# Designing a minibinder for a sigma-70 region 4 protein

A phenylalanine sits on a long helix of our target, offering a flat, nonpolar ring amid many charged side chains. The target is an RNA polymerase sigma-70 region 4 domain-containing protein from Erysipelotrichaceae, and the binder is a 64-residue minibinder that meets it with two helices. All structures and binding effects here come from computation rather than experiment.

Target sequence: MKPKEYLLQIGRAKRRIKEIENEILETREAMNSLSCRLGSGGSPSSNQEIKSPQEKLMNQLLEHEEMLADEQRHYFGLKRLIVGQIDAVDNDVYRNLLYARYVENKRLEQIAVDLGYSYDHVRRIHGRALCDFGNKYQI

Starting binder: DEREERRERAELAADVAEAFMAAREPLKRAIRRSSGGNSSDSPIALRFYILVMKAFRELLKRYL

Co-folded model of the target and the binder:
Amino acid sequence: MKPKEYLLQIGRAKRRIKEIENEILETREAMNSLSCRLGSGGSPSSNQEIKSPQEKLMNQLLEHEEMLADEQRHYFGLKRLIVGQIDAVDNDVYRNLLYARYVENKRLEQIAVDLGYSYDHVRRIHGRALCDFGNKYQI
Amino acid sequence: DEREERRERAELAADVAEAFMAAREPLKRAIRRSSGGNSSDSPIALRFYILVMKAFRELLKRYL
């Protein structure tokens, strides 16, 4: 695994969290629509057909909430590990660039503005920072 | 200072996430006992568990 692929794991996990959050939102919207139809009657027929759609959506919501908890655990574990590894980088410029790029998820263009460097200079520093990180941690 | 604070924040968030994961099964059991020993299929118990899950993930969201 290359150093860049290793460091990108944080961003991937964060995107997966967002994707699961969107699925939860969609499921809750579907539940709200179903609840409006069922609640407007006021006279429940206790047939399985009505309960079955509601039960399916509740189980789907539970499944997504469990998936989200698992992904949050994974994300925070990764972040803890990688923040610690970046903090141990001796070169201040490399350390700050890697943190901005992979923990703060800033684009190199923005990092260049923040540091007062040209984009081309930040690209070169980024390559060197990745090499230094990979050598330190044998990645 | 800034480096130490960001590392402490990451460590705290990871520890809270692990504690939450460990608490899920005891929470399910407590909810089942409060529901009169009903199966895990109780709609009220399931709804309450989902609310707790949502509360924990919303708490952790501050640390993303």
């Amino acid at each position: 695994m290359k150093p860049k692929e290793y460091l990108l794991q944080i961003g991937r996990a964060k995107r997966r969290i967002k994707e699961i959050e969107n699925e939860i939102l969609e499921t809750r919207e579907a539940m709200n629509s179903l609840s409006c139809r069922l609640g407007s009657g006021g006279s429940p027929s206790s047939n399985q057909e009505i309960k079955s759609p509601q039960e399916k959506l509740m189980n789907q919501l539970l499944e997504h909430e469990e998936m989200l908890a698992d992904e949050q655990r994974h994300y925070f574990g990764l972040k803890r590990l990688i923040v610690g590894q970046i903090d141990a980088v001796d070169n201040d410029v490399y350390r700050n660039l890697l943190y901005a790029r992979y923990v703060e998820n800033k684009r190199l263009e923005q990092i260049a503005v923040d540091l007062g460097y040209s984009y081309d200079h930040v690209r070169r520093i980024h390559g060197r920072a990745l090499c230094d990180f990979g050598n330190k941690y044998q990645i | 200072d800034e480096r130490e604070e960001r590392r402490e924040r990451a460590e705290l968030a990871a520890d809270v996430a692990e504690a939450f994961m460990a608490a899920r099964e005891p929470l399910k059991r407590a909810i089942r006992r409060s529901s009169g020993g009903n199966s895990s299929d109780s709609p009220i118990a399931l709804r309450f568990y989902i609310l707790v899950m949502k509360a924990f993930r919303e708490l952790l969201k501050r640390y993303l």

Both binder helices approach that ring, target Phe76. The first also runs past target Arg73, Arg80 and Asp87, while the second covers Met58, Leu61 and Leu62. Each candidate mutates the current lead, initially the starting binder, and is compared with it.

## Candidate 1: p.Ala13Gly and p.Leu64Tyr

This pair outperforms the starting binder in silico. At the binder's C-terminus, Tyr64 keeps leucine's contacts with target Ile17, Tyr75 and Phe76, reaches Lys14 and hydrogen-bonds to Gln72, with backbone hydrogen bonds involving Tyr75 and Lys79. Gly13, in the first helix, largely withdraws from target Phe76. The tyrosine is the likelier contributor, though the two are not separated. Both mutations enter the current lead.

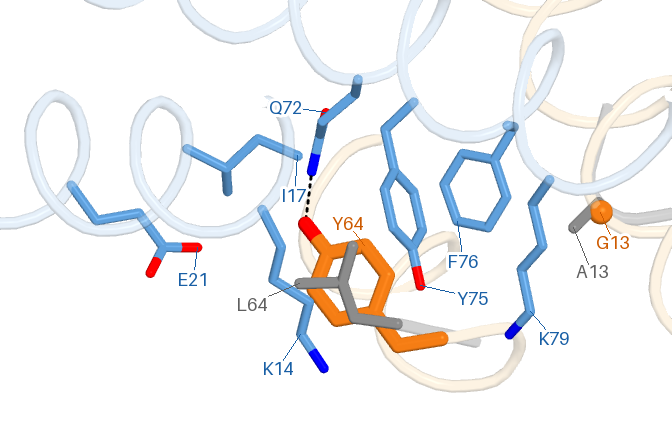
Binder p.Leu64Tyr and p.Ala13Gly near target Ile17, Gln72, Tyr75 and Phe76, with old side chains gray, new ones orange and target residues blue. The close-ups each come from a single predicted structure, whose polar contacts are dashed; the text follows the consensus of the predictions, so the two can differ.

## Candidate 2: p.Arg3Glu

The charge reversal underperforms in silico. Near the binder's N-terminus, Arg3 hydrogen-bonds to the backbone of target Asp87 but lies near the positive Arg95. Glutamate forms a salt bridge with Arg95, yet loses that hydrogen bond and brings negative charge beside Asp87, apparently a poor exchange.

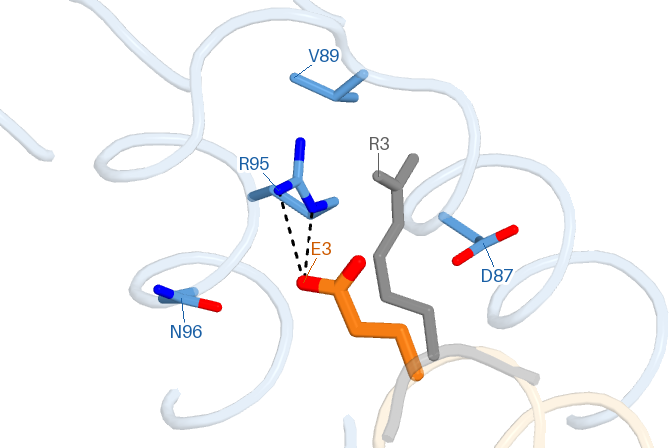
Binder p.Arg3Glu with target Asp87 and Arg95.

## Candidate 3: p.Lys54Arg and p.Arg57Tyr

In silico, this candidate matches the current lead, which stays. In the second helix, Tyr57 gives up arginine's salt bridge to target Glu65 and rests against Glu21, Leu68 and Gln72. Arg54, replacing a loosely engaged lysine, pairs with target Glu21 and Glu65 but sits near Arg28. The salt bridge and the repulsion may simply have moved.

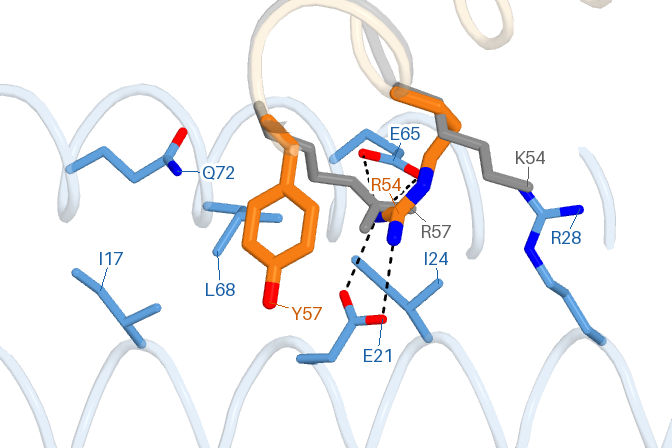
Binder p.Arg57Tyr and p.Lys54Arg with target Glu21, Arg28, Glu65, Leu68 and Gln72.

## Candidate 4: p.Asp15Glu and p.Arg24Leu

These first-helix mutations underperform in silico. Binder Arg24 forms salt bridges with target Glu66 and Asp70, whereas leucine finds no lasting partner, and the hydrogen bond from binder Tyr49 to Glu66 also disappears. Glu15 loses aspartate's faint contact with target Arg80. Leaving the acidic patch unpaired is the more plausible cost.

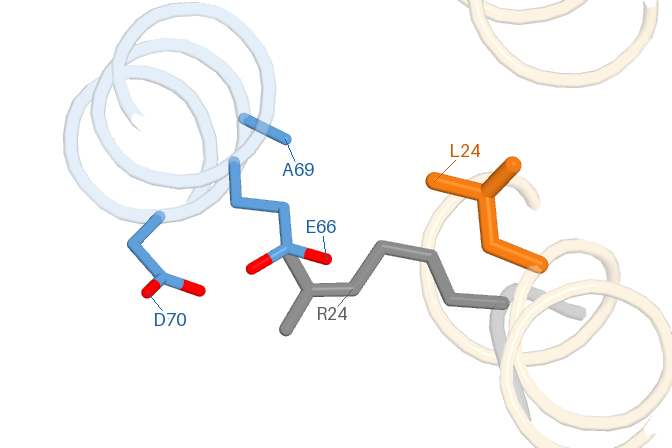
Binder p.Arg24Leu with target Glu66, Ala69 and Asp70.

## Candidate 5: p.Gly13Gln and p.Leu46Val

The result underperforms the current lead in silico. Binder Gln13 gains contact with target Phe76 and a hydrogen bond to Lys79. In the second helix, however, the shorter Val46 keeps target Met58 and loses Leu62. Thinner hydrophobic coverage may outweigh the gains, as may valine's weaker preference for helices.

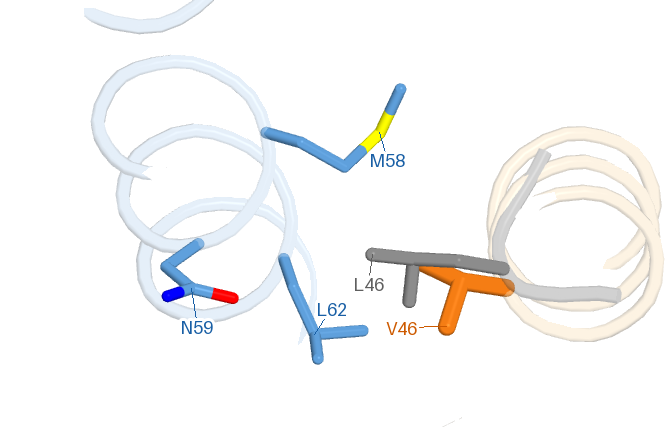
Binder p.Leu46Val with target Met58 and Leu62.

## Candidate 6: p.Arg6Phe and p.Arg24Asn

Here the design underperforms in silico by a wide margin. Binder Phe6 keeps contact with target Tyr99 and adds Val103 and Glu104, but cannot replace arginine's salt bridge to Asp87. Binder Asn24 lets go of target Glu66, Ala69 and Asp70. Removing charge pairs at two distant sites could explain the drop.

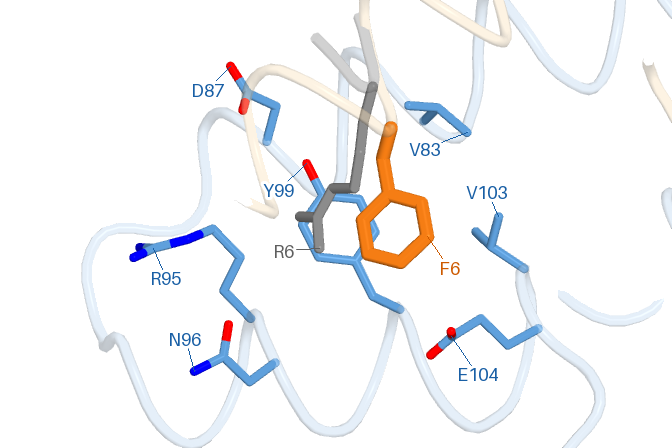
Binder p.Arg6Phe with target Asp87, Tyr99, Val103 and Glu104.

## Candidate 7: p.Arg7Met

Performance in silico is essentially unchanged. Binder Arg7 only grazes target Val83 and Asp87, while methionine lies along Arg80, Val83 and Gly84. Extra contact need not improve predicted binding, and the mutation is not kept.

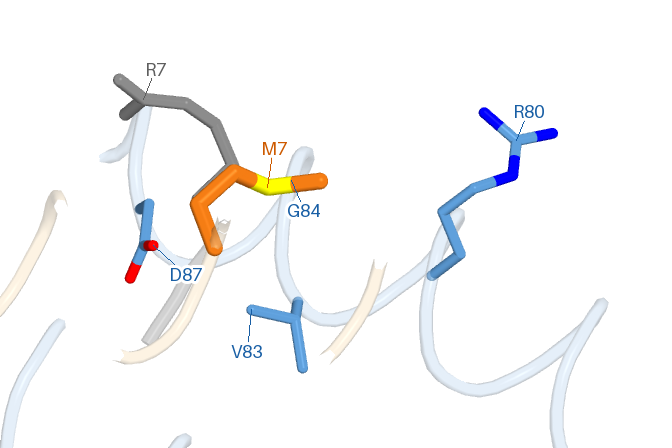
Binder p.Arg7Met with target Arg80, Val83, Gly84 and Asp87.

## Candidate 8: p.Glu18Tyr and p.Arg24His

This combination runs level with the current lead in silico and is set aside. Binder Tyr18 stays against target Arg73, trading glutamate's salt bridge for a hydrogen bond to Arg80. His24 loses arginine's salt bridges but, unlike leucine or asparagine, still touches the target at Glu65 and Glu66. Binder Leu46 and Tyr49 lose interactions too, so the contacts do not fully explain the tie.

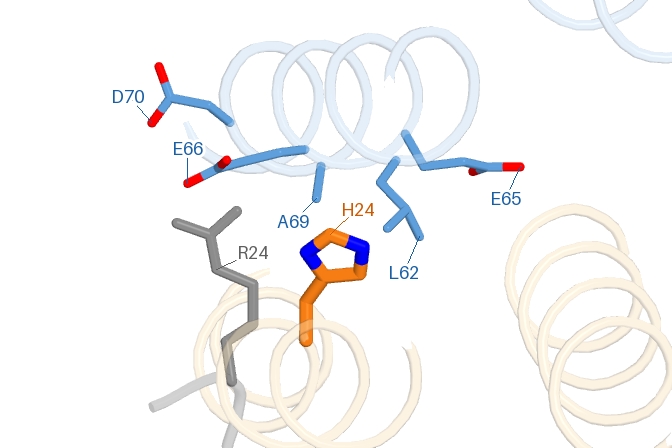
Binder p.Arg24His with target Glu65, Glu66 and Asp70.

## Candidate 9: p.Arg3Gln and p.Leu60Asn

Together they underperform in silico. Binder Gln3 retains the hydrogen bond to the backbone of target Asp87 and adds one to Arg95, although binder Arg6 loses its Asp87 salt bridge. Late in the second helix, Asn60 hydrogen-bonds to target Gln72 and still touches Phe76. A small amide probably covers that ring less well than leucine, but either mutation could be responsible.

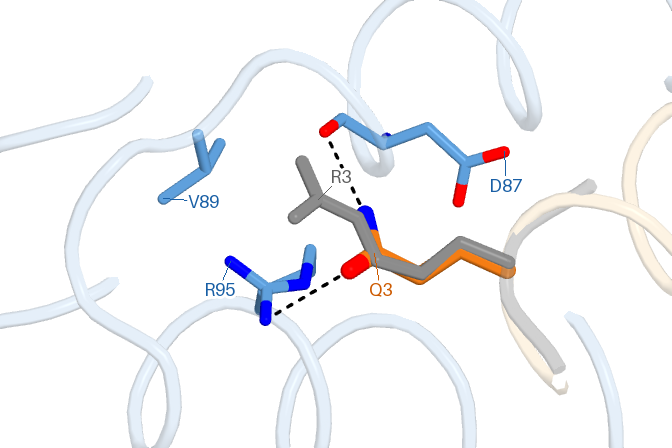
Binder p.Arg3Gln with target Asp87 and Arg95.

## Candidate 10: p.Tyr64Ala

Trimming the terminal side chain gives a candidate that underperforms in silico. Alanine retains only the backbone hydrogen bond with target Lys79, abandoning Lys14, Ile17, Gln72, Tyr75 and Phe76. This single mutation supports a real role for the tyrosine side chain in the modelled interface.

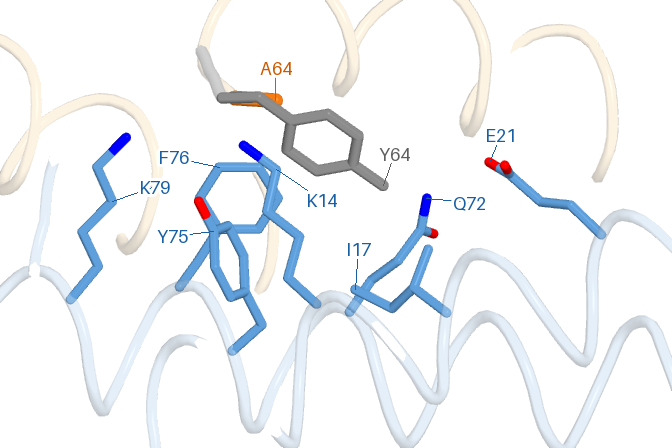
Binder p.Tyr64Ala with target Lys14, Ile17, Gln72, Tyr75, Phe76 and Lys79.

## Candidate 11: p.Lys28Arg

The swap makes no appreciable difference in silico. At this first-helix position, either base forms a salt bridge with target Glu66, suggesting that the two are interchangeable. The current lead keeps lysine.

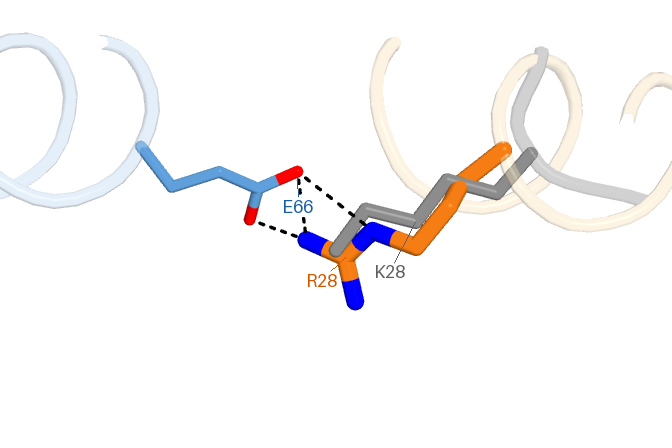
Binder p.Lys28Arg with target Glu66.

## Candidate 12: p.Arg3Gln and p.Leu60Phe

Against the current lead, this pair underperforms in silico. Binder Gln3 gives up the positive charge while hydrogen-bonding to target Asp87 and Arg95. Phe60 touches target Gln72 and Phe76, just as leucine does, so its bulk brings no new partner. The contacts offer no clear cause for the decline.

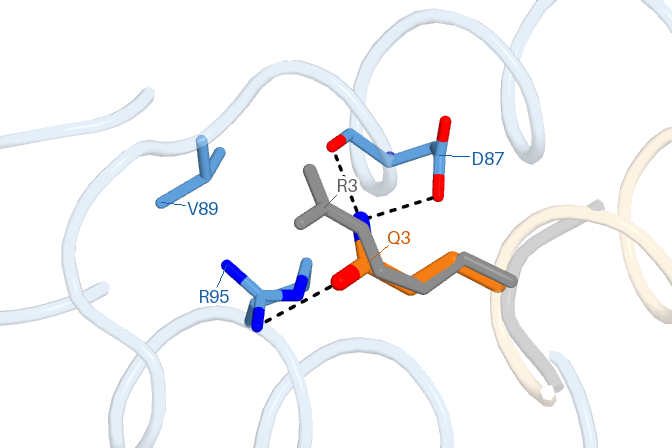
Binder p.Arg3Gln with target Asp87 and Arg95.

## Candidate 13: p.Arg3Lys and p.Leu60Phe

This version underperforms markedly in silico. Binder Phe60 again meets target Gln72 and Phe76. Lys3 loses the hydrogen bond to the backbone of target Asp87 while remaining positive beside Arg95. Since the previous candidate shares Phe60, lysine appears less suitable than glutamine here, perhaps because it keeps arginine's repulsion without its hydrogen bond.

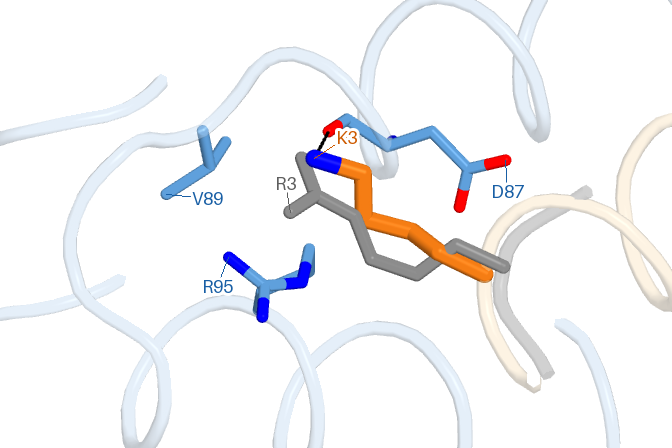
Binder p.Arg3Lys with target Asp87 and Arg95.

## Candidate 14: p.Leu60Lys

On its own, this mutation underperforms sharply in silico. Binder Lys60 gains a salt bridge to target Glu21 and stays against Gln72, but leaves Phe76; farther away, binder Arg6 loses its pairing with target Asp87. The new charge pair seems a poor substitute for leucine's nonpolar fit against the ring.

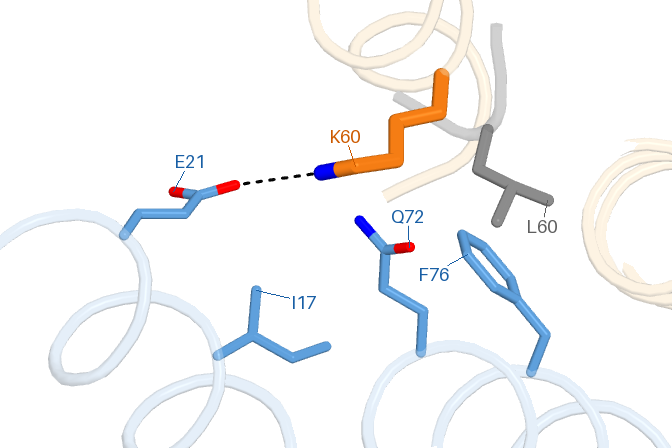
Binder p.Leu60Lys with target Glu21, Gln72 and Phe76.

## Candidate 15: p.Arg57Asn

The asparagine variant outperforms the current lead in silico. Binder Arg57 pairs with target Glu65 but lies near Arg28. Asn57 hydrogen-bonds to both the side chain and backbone of Glu65, nestles against target Leu68 and Ala69, and makes a backbone hydrogen bond with Gln72. Binder Lys61 also gains a salt bridge to target Glu21, while Arg6 loses its own to Asp87. A compact, neutral amide plausibly fits closely while avoiding repulsion. This becomes the current lead.

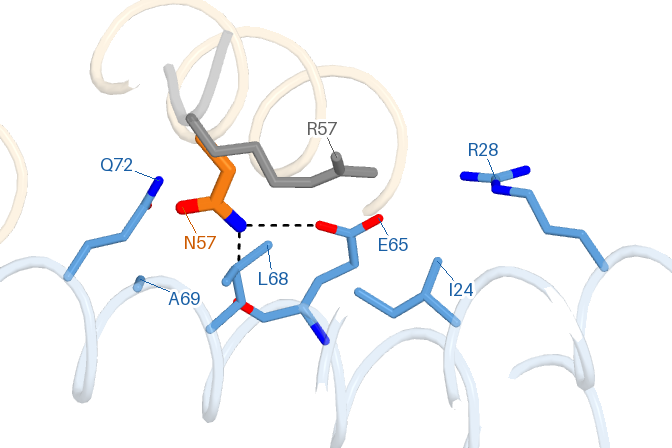
Binder p.Arg57Asn with target Arg28, Glu65, Leu68, Ala69 and Gln72.

## Candidate 16: p.Ala14Phe and p.Leu46Phe

The two rings together underperform in silico. In the first helix, Phe14 adds target Gly77 to alanine's contacts with Phe76 and Arg80. Binder Phe46 adds target Met31 and Leu61 to Met58 and Leu62. However, binder Arg24 loses its salt bridge to target Asp70 and binder Arg47 leaves Met58, suggesting that the bulk shifts the fit.

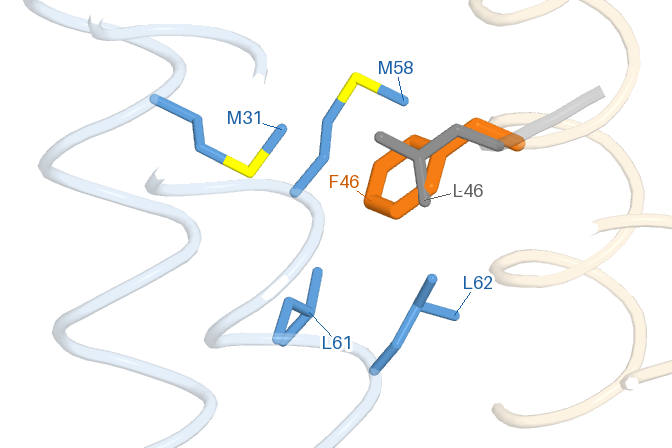
Binder p.Leu46Phe with target Met31, Met58, Leu61 and Leu62, the old binder overlaid on the new pose.

## Candidate 17: p.Ala14Phe and p.Tyr49Phe

In silico, the pair underperforms. Binder Phe14 now touches target Gly77 and Arg80 but not Phe76. In the second helix, Phe49 stays against target Leu62 but lacks the hydroxyl that hydrogen-bonds to Glu66. Either loss could contribute.

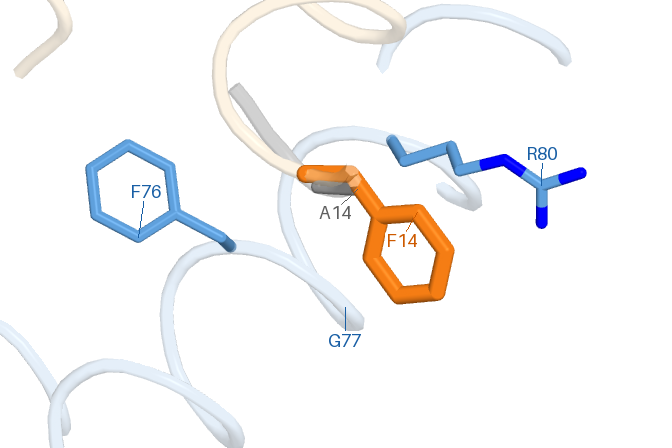
Binder p.Ala14Phe with target Phe76, Gly77 and Arg80.

## Candidate 18: p.Ala14Phe

Alone, this mutation holds even in silico and is not adopted. The binder's new ring keeps alanine's contacts with target Phe76 and Arg80 and adds Gly77. That tolerance points to p.Leu46Phe and p.Tyr49Phe as the liabilities in the preceding pairs, at least alongside Phe14.

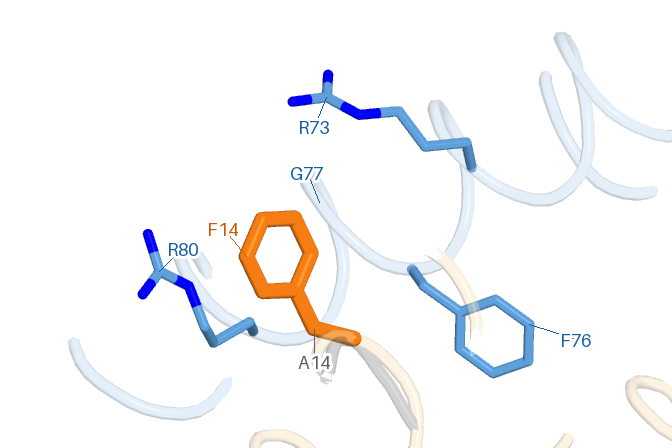
Binder p.Ala14Phe with target Arg73, Phe76, Gly77 and Arg80.

## Candidate 19: p.Ala14Val and p.Asn57Asp

This candidate underperforms the current lead in silico. Binder Val14 preserves alanine's contacts with target Phe76 and Arg80. Asp57 resembles asparagine in shape, but its side chain cannot donate hydrogen bonds when ionized; it loses the amide's contacts and places negative charge near target Glu65. That mismatch is the likelier cause, though it is not isolated.

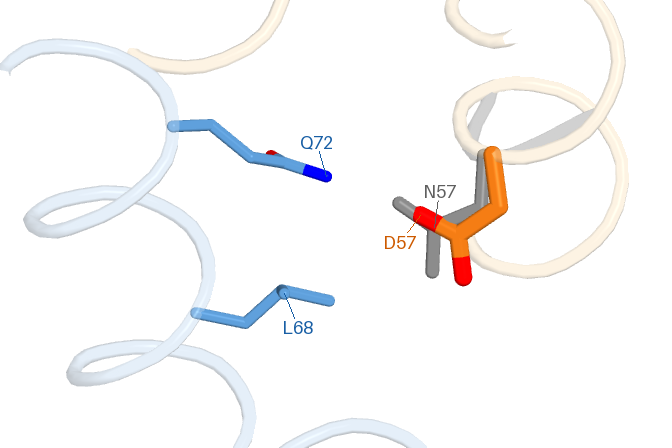
Binder p.Asn57Asp with target Leu68 and Gln72, the old binder overlaid on the new pose.

## The resulting design

The best design is candidate 15, carrying p.Ala13Gly, p.Arg57Asn and p.Leu64Tyr. It far outperforms the starting binder in silico, and its interface is predicted with confidence.

Final binder: DEREERRERAELGADVAEAFMAAREPLKRAIRRSSGGNSSDSPIALRFYILVMKAFNELLKRYY

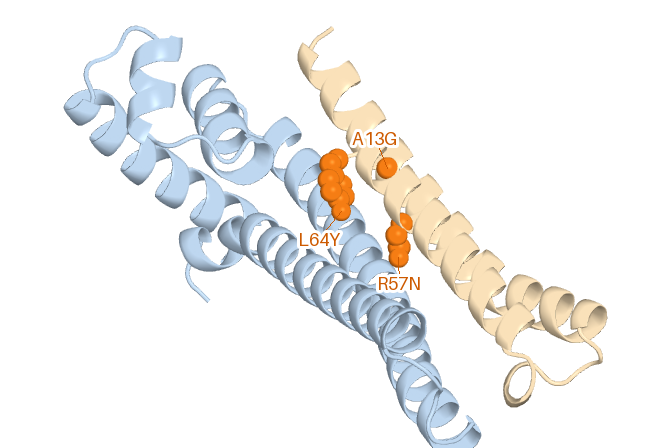
The final complex, with the target pale blue, the binder pale orange and side chains that differ from the start as orange spheres.

## What this target wants from a binder

Around target Phe76, the predictions favor leucine at binder position 60 and a large side chain at 64, where tyrosine combines nonpolar contact with hydrogen bonding. Beside target Glu65, they favor a short, neutral hydrogen-bond donor, asparagine, at binder position 57. Target Met58, Leu61 and Leu62 are covered by binder Leu46 and Ile50, with leucine apparently a good size at 46.

The acidic patch at target Glu66 and Asp70 is served by binder Arg24, a base at 28 and the hydroxyl of Tyr49, although histidine at 24 is tolerated in one pairing. Near target Asp87, the predictions favor keeping binder Arg3 and, less certainly, Arg6. Binder positions 7 and 14 accept methionine and phenylalanine without predicted benefit.

The clearest changes to avoid in the binder are lysine at 60, alanine at 64 and glutamate at 3. Paired mutations also caution against lysine at 3, aspartate at 57, and leucine or asparagine at 24. Throughout, a new contact improves predicted binding only if it is worth more than what it displaces.